# Side-chain requirements for a minibinder against a Bacteroidota CoA-binding protein

The site on this CoA-binding protein from Bacteroidota posed a problem of mixed chemistry. Proline, tyrosine, cysteine and aliphatic side chains lay among charged and hydrogen-bonding groups, so a binder had to cover nonpolar surface while leaving polar atoms with partners or access to water. All structures and rankings were computed, and none was tested experimentally.

Target sequence: MVDYKTLVIGASVNPDRYSHKVVLKLLDSGIKVIPMGINQGNIADLVIVRPFEKQKDIHTVSIYIKPEIQKEYYKYIINLQPKRVLFNPGTENPIFSQILQKHNIYWENSCSLVLLSTNQYQS

Starting minibinder, 86 residues: PSKRERFEALDEAIQYLLDADENGFDFTETSFVALFENFEGLTREEILDRFYRAQRARGPRPNDARLARAAEAALDELERRARARQ

Each design was compared with its parent, the best design up to that point. Target residues are marked as such, and all others belong to the binder.

## Helix 1 and the N-terminus

E12R ranked far worse than the starting design. The helix 1 glutamate had hydrogen-bonded to target S117, whereas the arginine variant could not be placed reliably on the target. A longer, positively charged side chain may have been a poor fit here, although no dependable structure was available to show why.

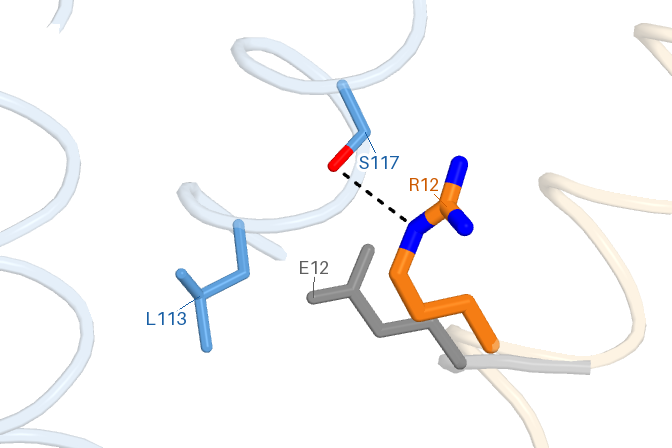
E12R beside target L113 and S117, with the old side chain in gray, the new one in orange and target residues in blue. Only one of the repeated predictions is pictured each time, with dashes for its possible hydrogen bonds; the discussion ignores those that don't recur across predictions.

P1L had a positive predicted effect and gave the new parent. The N-terminal proline had made no consistent contact, but leucine rested against target T118, and F27 gained contact with target G90. The longer nonpolar side chain probably reached surface that proline could not.

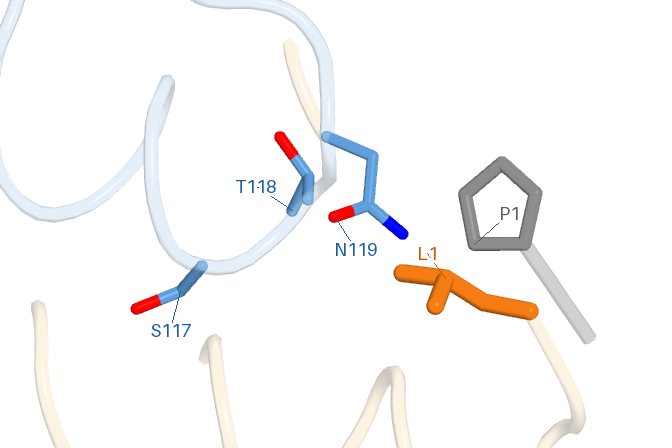
P1L with target S117, T118 and N119.

With A13Y, the modelled interaction became far weaker. The helix 1 alanine had only grazed target V114, and the tyrosine variant had no credible binding arrangement. The position apparently lacked room for an aromatic ring, and alanine was retained.

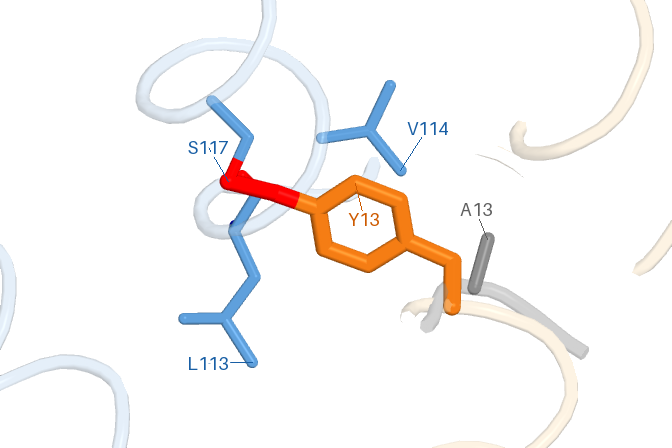
A13Y near target L113, V114 and S117.

Y16V ranked about level with the parent and was not adopted. Tyrosine had lain against target Y18 and P89, with a backbone hydrogen bond to the former and a hydrogen bond to the main chain of the latter. Valine kept only the packing against target Y18, and S31 lost its contact with target P89. The ring and its hydroxyl therefore seemed dispensable in this parent.

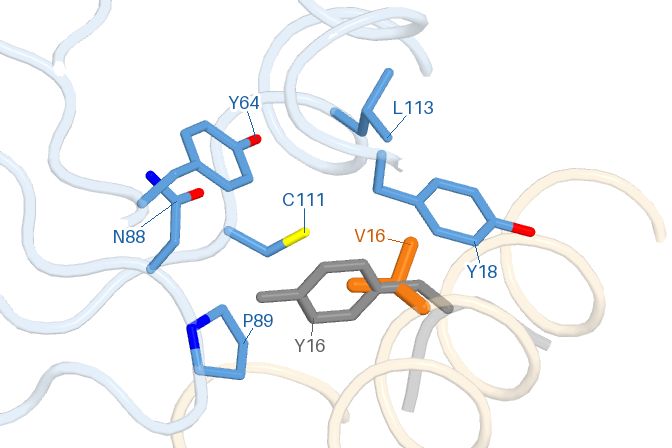
Y16V among target Y18, Y64, N88, P89, C111 and L113.

## Helix 2 and the target's C-terminal segment

E37K ranked better and was carried forward. The helix 2 glutamate had merely brushed target N109. Lysine formed a salt bridge with target E108 and hydrogen bonds to target S110 and the backbone of target N109. Helix 1 contacts also shifted, with Y16 leaving target P89 for target K21 and L113. The gain could have come from the new bonds or from removing a negative charge near target E108.

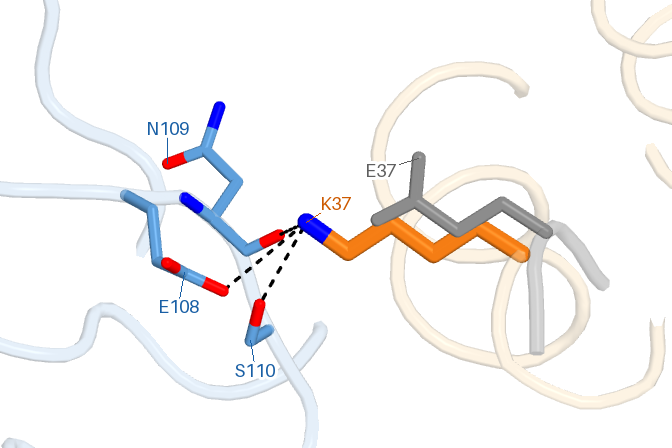
E37K with target E108, N109 and S110.

R6L+N38S left the ranking essentially unchanged, and neither substitution was kept. L6 lightly touched target T118, where arginine had made no lasting contact. S38 preserved the backbone hydrogen bond to target Q120 but lacked asparagine's packing against it, and K37 lost its bond to target S110. The two substitutions may each have been neutral or may have offset one another.

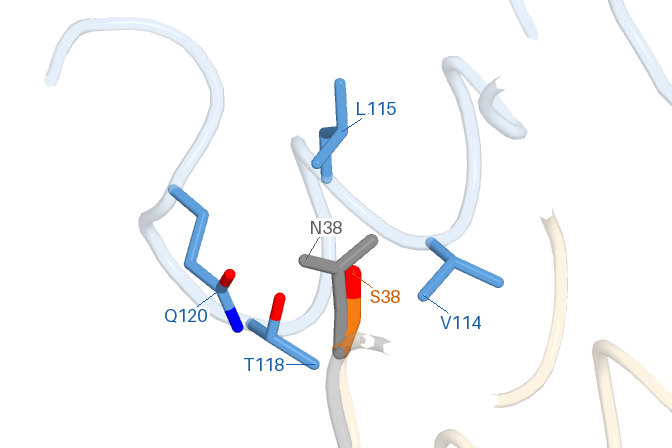
N38S with target V114, L115, T118 and Q120.

The predicted effect of L1T+A9T was strongly negative, so the parent stood. L1 had packed against target T118, and A9 had skimmed target S117 and T118, but the variant yielded no trustworthy complex. Loss of the leucine contact and crowding by a branched threonine in helix 1 were both plausible causes, which this design could not separate.

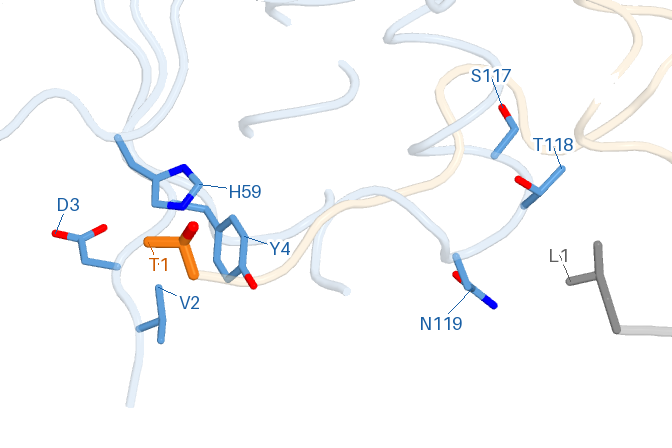
L1T, laid onto the earlier design's pose, with target residues including S117, T118 and N119.

## The helical faces around target P89 and V114

L35V made the modelled interaction far stronger and entered the parent. The helix 2 leucine had packed against target C111, while valine made only glancing contact with target P89, C111 and V114. Y16 now packed against target P89 and C111, and D19 hydrogen-bonded to target Y18, although some other helix 1 contacts with target Y18 and K21 disappeared. The shorter side chain may have helped indirectly, by making room for Y16.

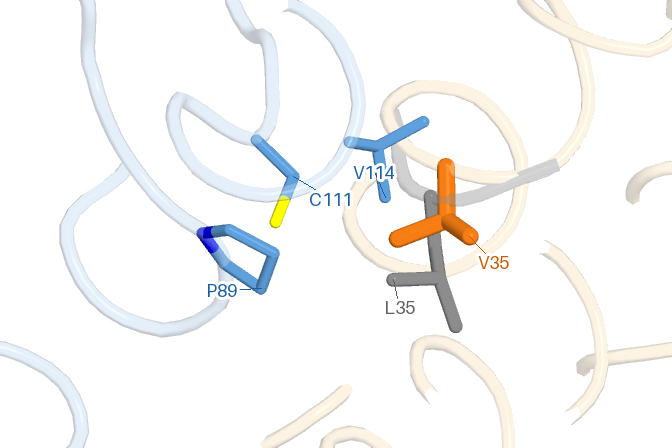
L35V facing target P89, C111 and V114.

T30G ranked worse and was dropped. Threonine had rested against target E92, which glycine scarcely reached. Removing the side chain probably cost useful packing, and the flexibility of glycine may also have loosened helix 2.

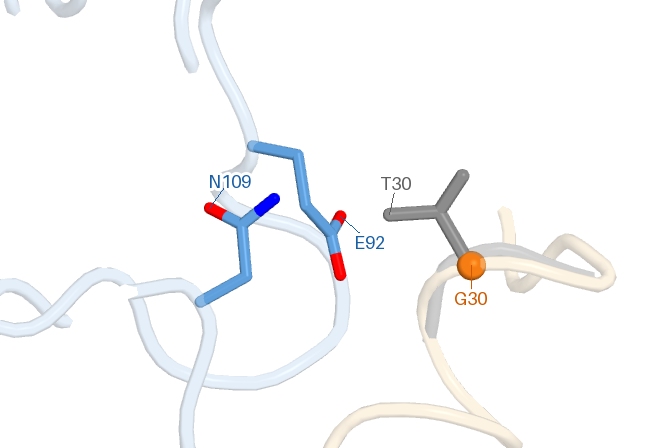
T30G beside target E92 and N109.

For A13G the predicted effect was positive, and this design became the parent. Both residues only grazed target V114, but contacts changed nearby. A9 packed against target S117, E12 formed a salt bridge with target K25, and Y16 exchanged its backbone hydrogen bond with target Y18 for a bond to the main chain of target P89. Together with A13Y, this suggested that minimal bulk at position 13 let helix 1 settle against the target.

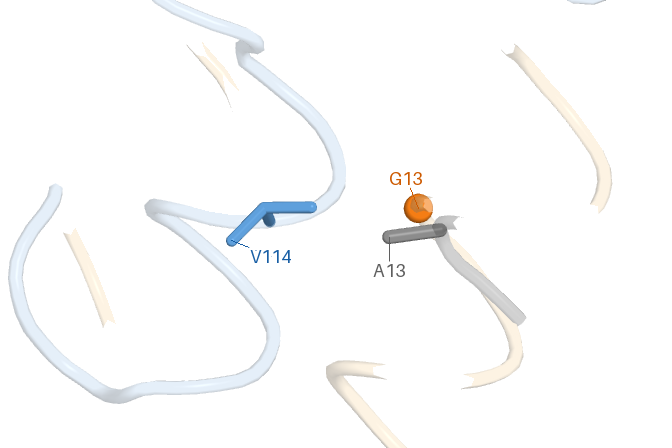
A13G opposite target V114.

Y16D weakened the modelled interaction, so tyrosine stayed. It had packed against target Y18, Y64, P89 and C111 and hydrogen-bonded to the backbone of target P89. Aspartate retained only the contacts with target Y18 and C111, while D19 traded its hydrogen bond to target Y18 for a salt bridge with target R17. Because valine had been tolerated in an earlier parent, the penalty may have reflected a charge in largely nonpolar surroundings more than loss of the ring.

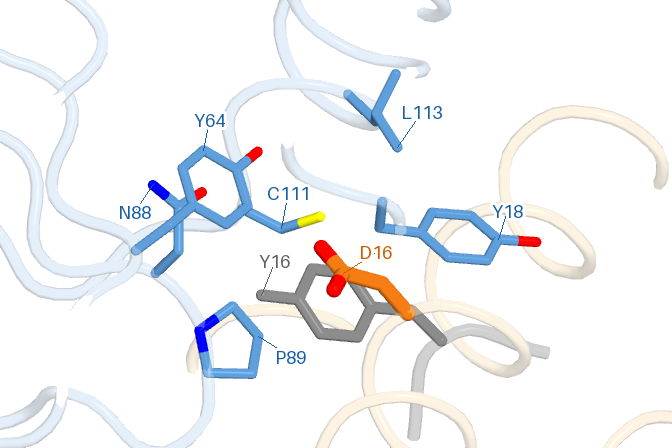
Y16D among target Y18, Y64, N88, P89, C111 and L113.

## The connecting loop and its flanking helices

E22L had no appreciable predicted effect and was not retained. Neither glutamate nor leucine made a persistent target contact from this position late in helix 1, so the added nonpolar surface presumably had nothing to cover.

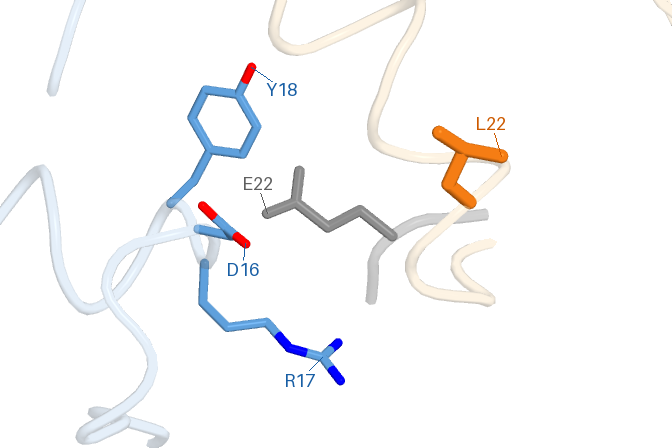
E22L with target D16, R17 and Y18.

A34S ranked about the same as the parent, which remained in place. Alanine had packed against target N109 and S110. Serine kept the latter contact and hydrogen-bonded to the backbone of target N109. A hydroxyl gives up bonds to water on entering an interface, which may explain why the new bond brought no net gain.

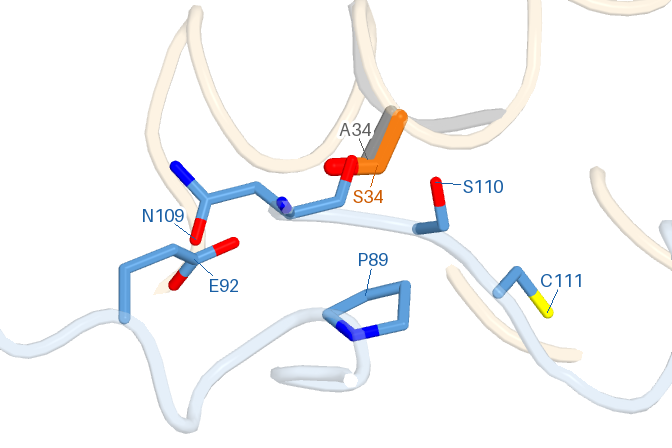
A34S with target P89, E92, N109, S110 and C111.

F27I+V33I ranked better, and both substitutions were carried forward. In the loop, phenylalanine had covered target P89 and G90, whereas isoleucine contacted only the proline, against which L17 now also packed. Position 33 in helix 2 had no stable target contact before or after. A better fit around target P89 or a steadier helix 2 could have contributed, but neither substitution was tested alone.

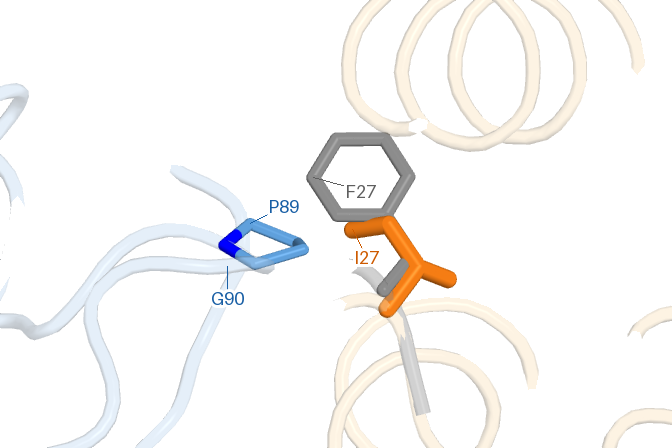
F27I beside target P89 and G90.

## Polar positions along both helices

K37T left the modelled interaction about as strong as before, and lysine was kept. Threonine made no regular target contact, giving up the salt bridge with target E108 and the hydrogen bonds to target N109 and S110. The earlier benefit of E37K may therefore have owed more to removing glutamate than to the bonds made by lysine.

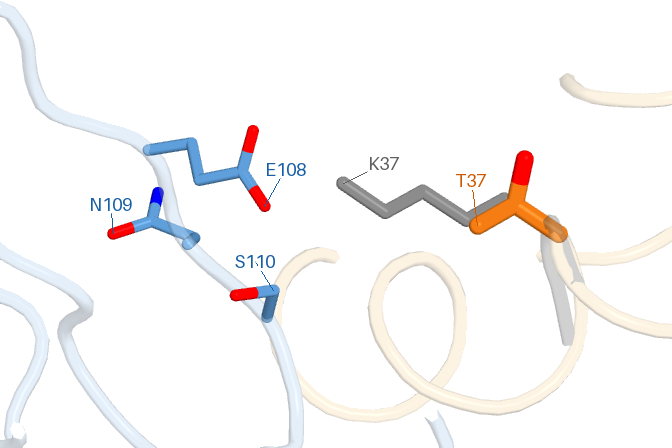
K37T with target E108, N109 and S110.

The predicted effect of E12V was neutral, and the parent was unchanged. Valine only brushed target L113, replacing glutamate's salt bridge with target K25 and hydrogen bond to target S117. Those bonds thus appeared nonessential. The large penalty for E12R more likely arose from arginine itself, through its length or its positive charge near target K25.

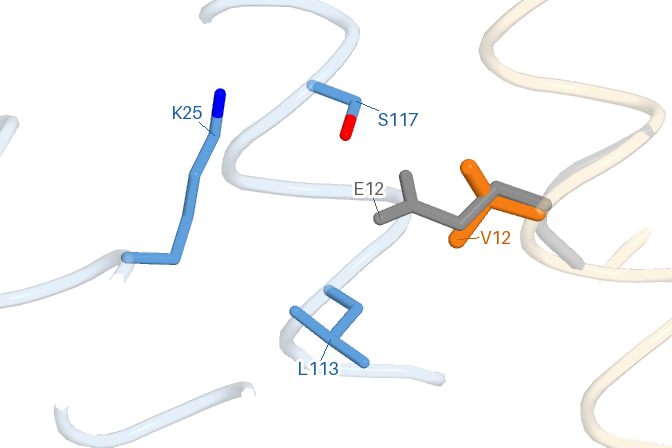
E12V near target K25, L113 and S117.

N23E did not noticeably move the ranking and was set aside. At the end of helix 1, asparagine and glutamate alike made only marginal contact with target R17 and K66. The added negative charge formed no salt bridge with either basic residue.

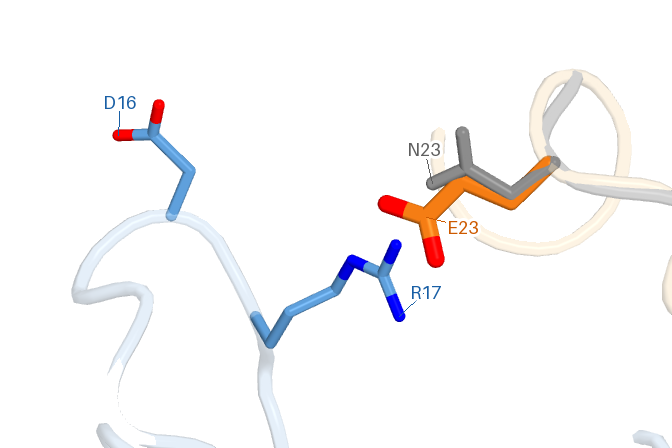
N23E with target D16 and R17.

S31I ranked far worse and was not carried forward. The helix 2 serine had packed against target P89 and hydrogen-bonded to target E92, but isoleucine kept only the packing. Elsewhere, E12 lost its salt bridge with target K25, Y16 its bond to the backbone of target P89, and F25 its contact with target T91. The bulkier nonpolar side chain probably deprived the target carboxylate of a partner and disturbed the seating of the binder as a whole.

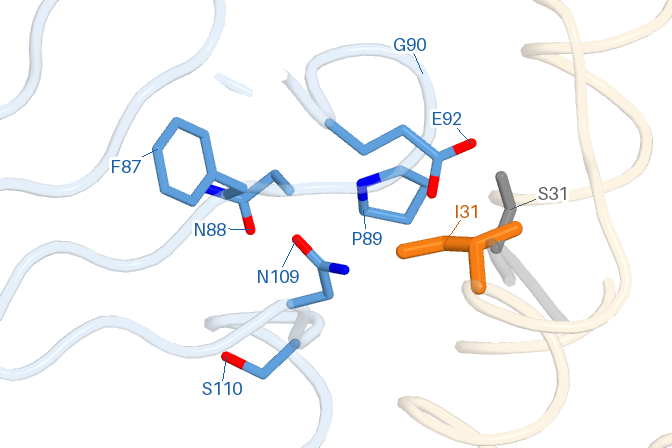
S31I among target residues including P89, G90, E92 and N109.

## What the predictions favored across the interface

The best design was the one produced by F27I+V33I. It carried P1L+A13G+F27I+V33I+L35V+E37K, ranked far better than the starting design and had a confidently predicted interface.

Final sequence: LSKRERFEALDEGIQYLLDADENGFDITETSFIAVFKNFEGLTREEILDRFYRAQRARGPRPNDARLARAAEAALDELERRARARQ

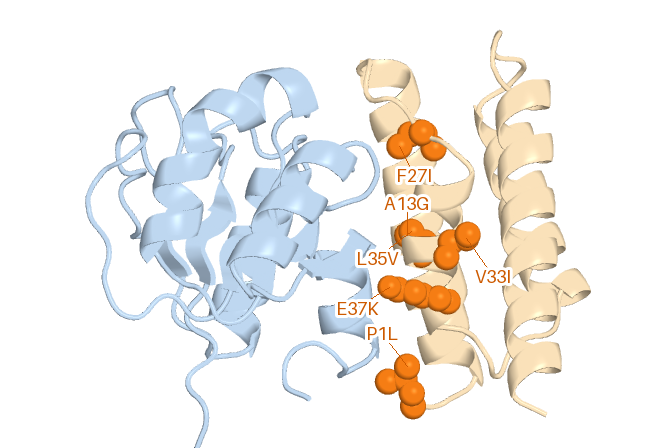
The final complex, with the target in pale blue, the binder in pale orange and side chains that differ from the start as orange spheres.

The modelled interface centered on target P89, which was surrounded by Y16, L17, I27 and S31. D19 engaged target Y18, and F25 covered target K66, G90 and T91. T30, A34 and K37 lined target E92 and the strand from target E108 to S110, while L1, N38 and F39 met the region of target V114, T118 and Q120. L17, D19, F25 and F39 were never varied, so their importance rested on contacts alone.

The predictions favored small side chains where the helices met the target: glycine at 13, valine over leucine at 35, and a hydrogen-bonding serine at 31. Smaller was not always better, since threonine outranked glycine at 30. They also favored leucine over proline at 1, an uncharged tyrosine or valine at 16, and the isoleucines at 27 and 33 as a pair. Position 37 accepted lysine or threonine, and position 12 glutamate or valine, so neither salt bridge appeared necessary on its own.

The features to avoid, according to the predictions, were bulk at 13, a larger nonpolar residue at 31, an acidic residue at 16 or 37, arginine at 12, and threonines at 1 and 9 together. Overall, close fit and the absence of misplaced charge seemed to matter more to predicted binding than additional polar bonds.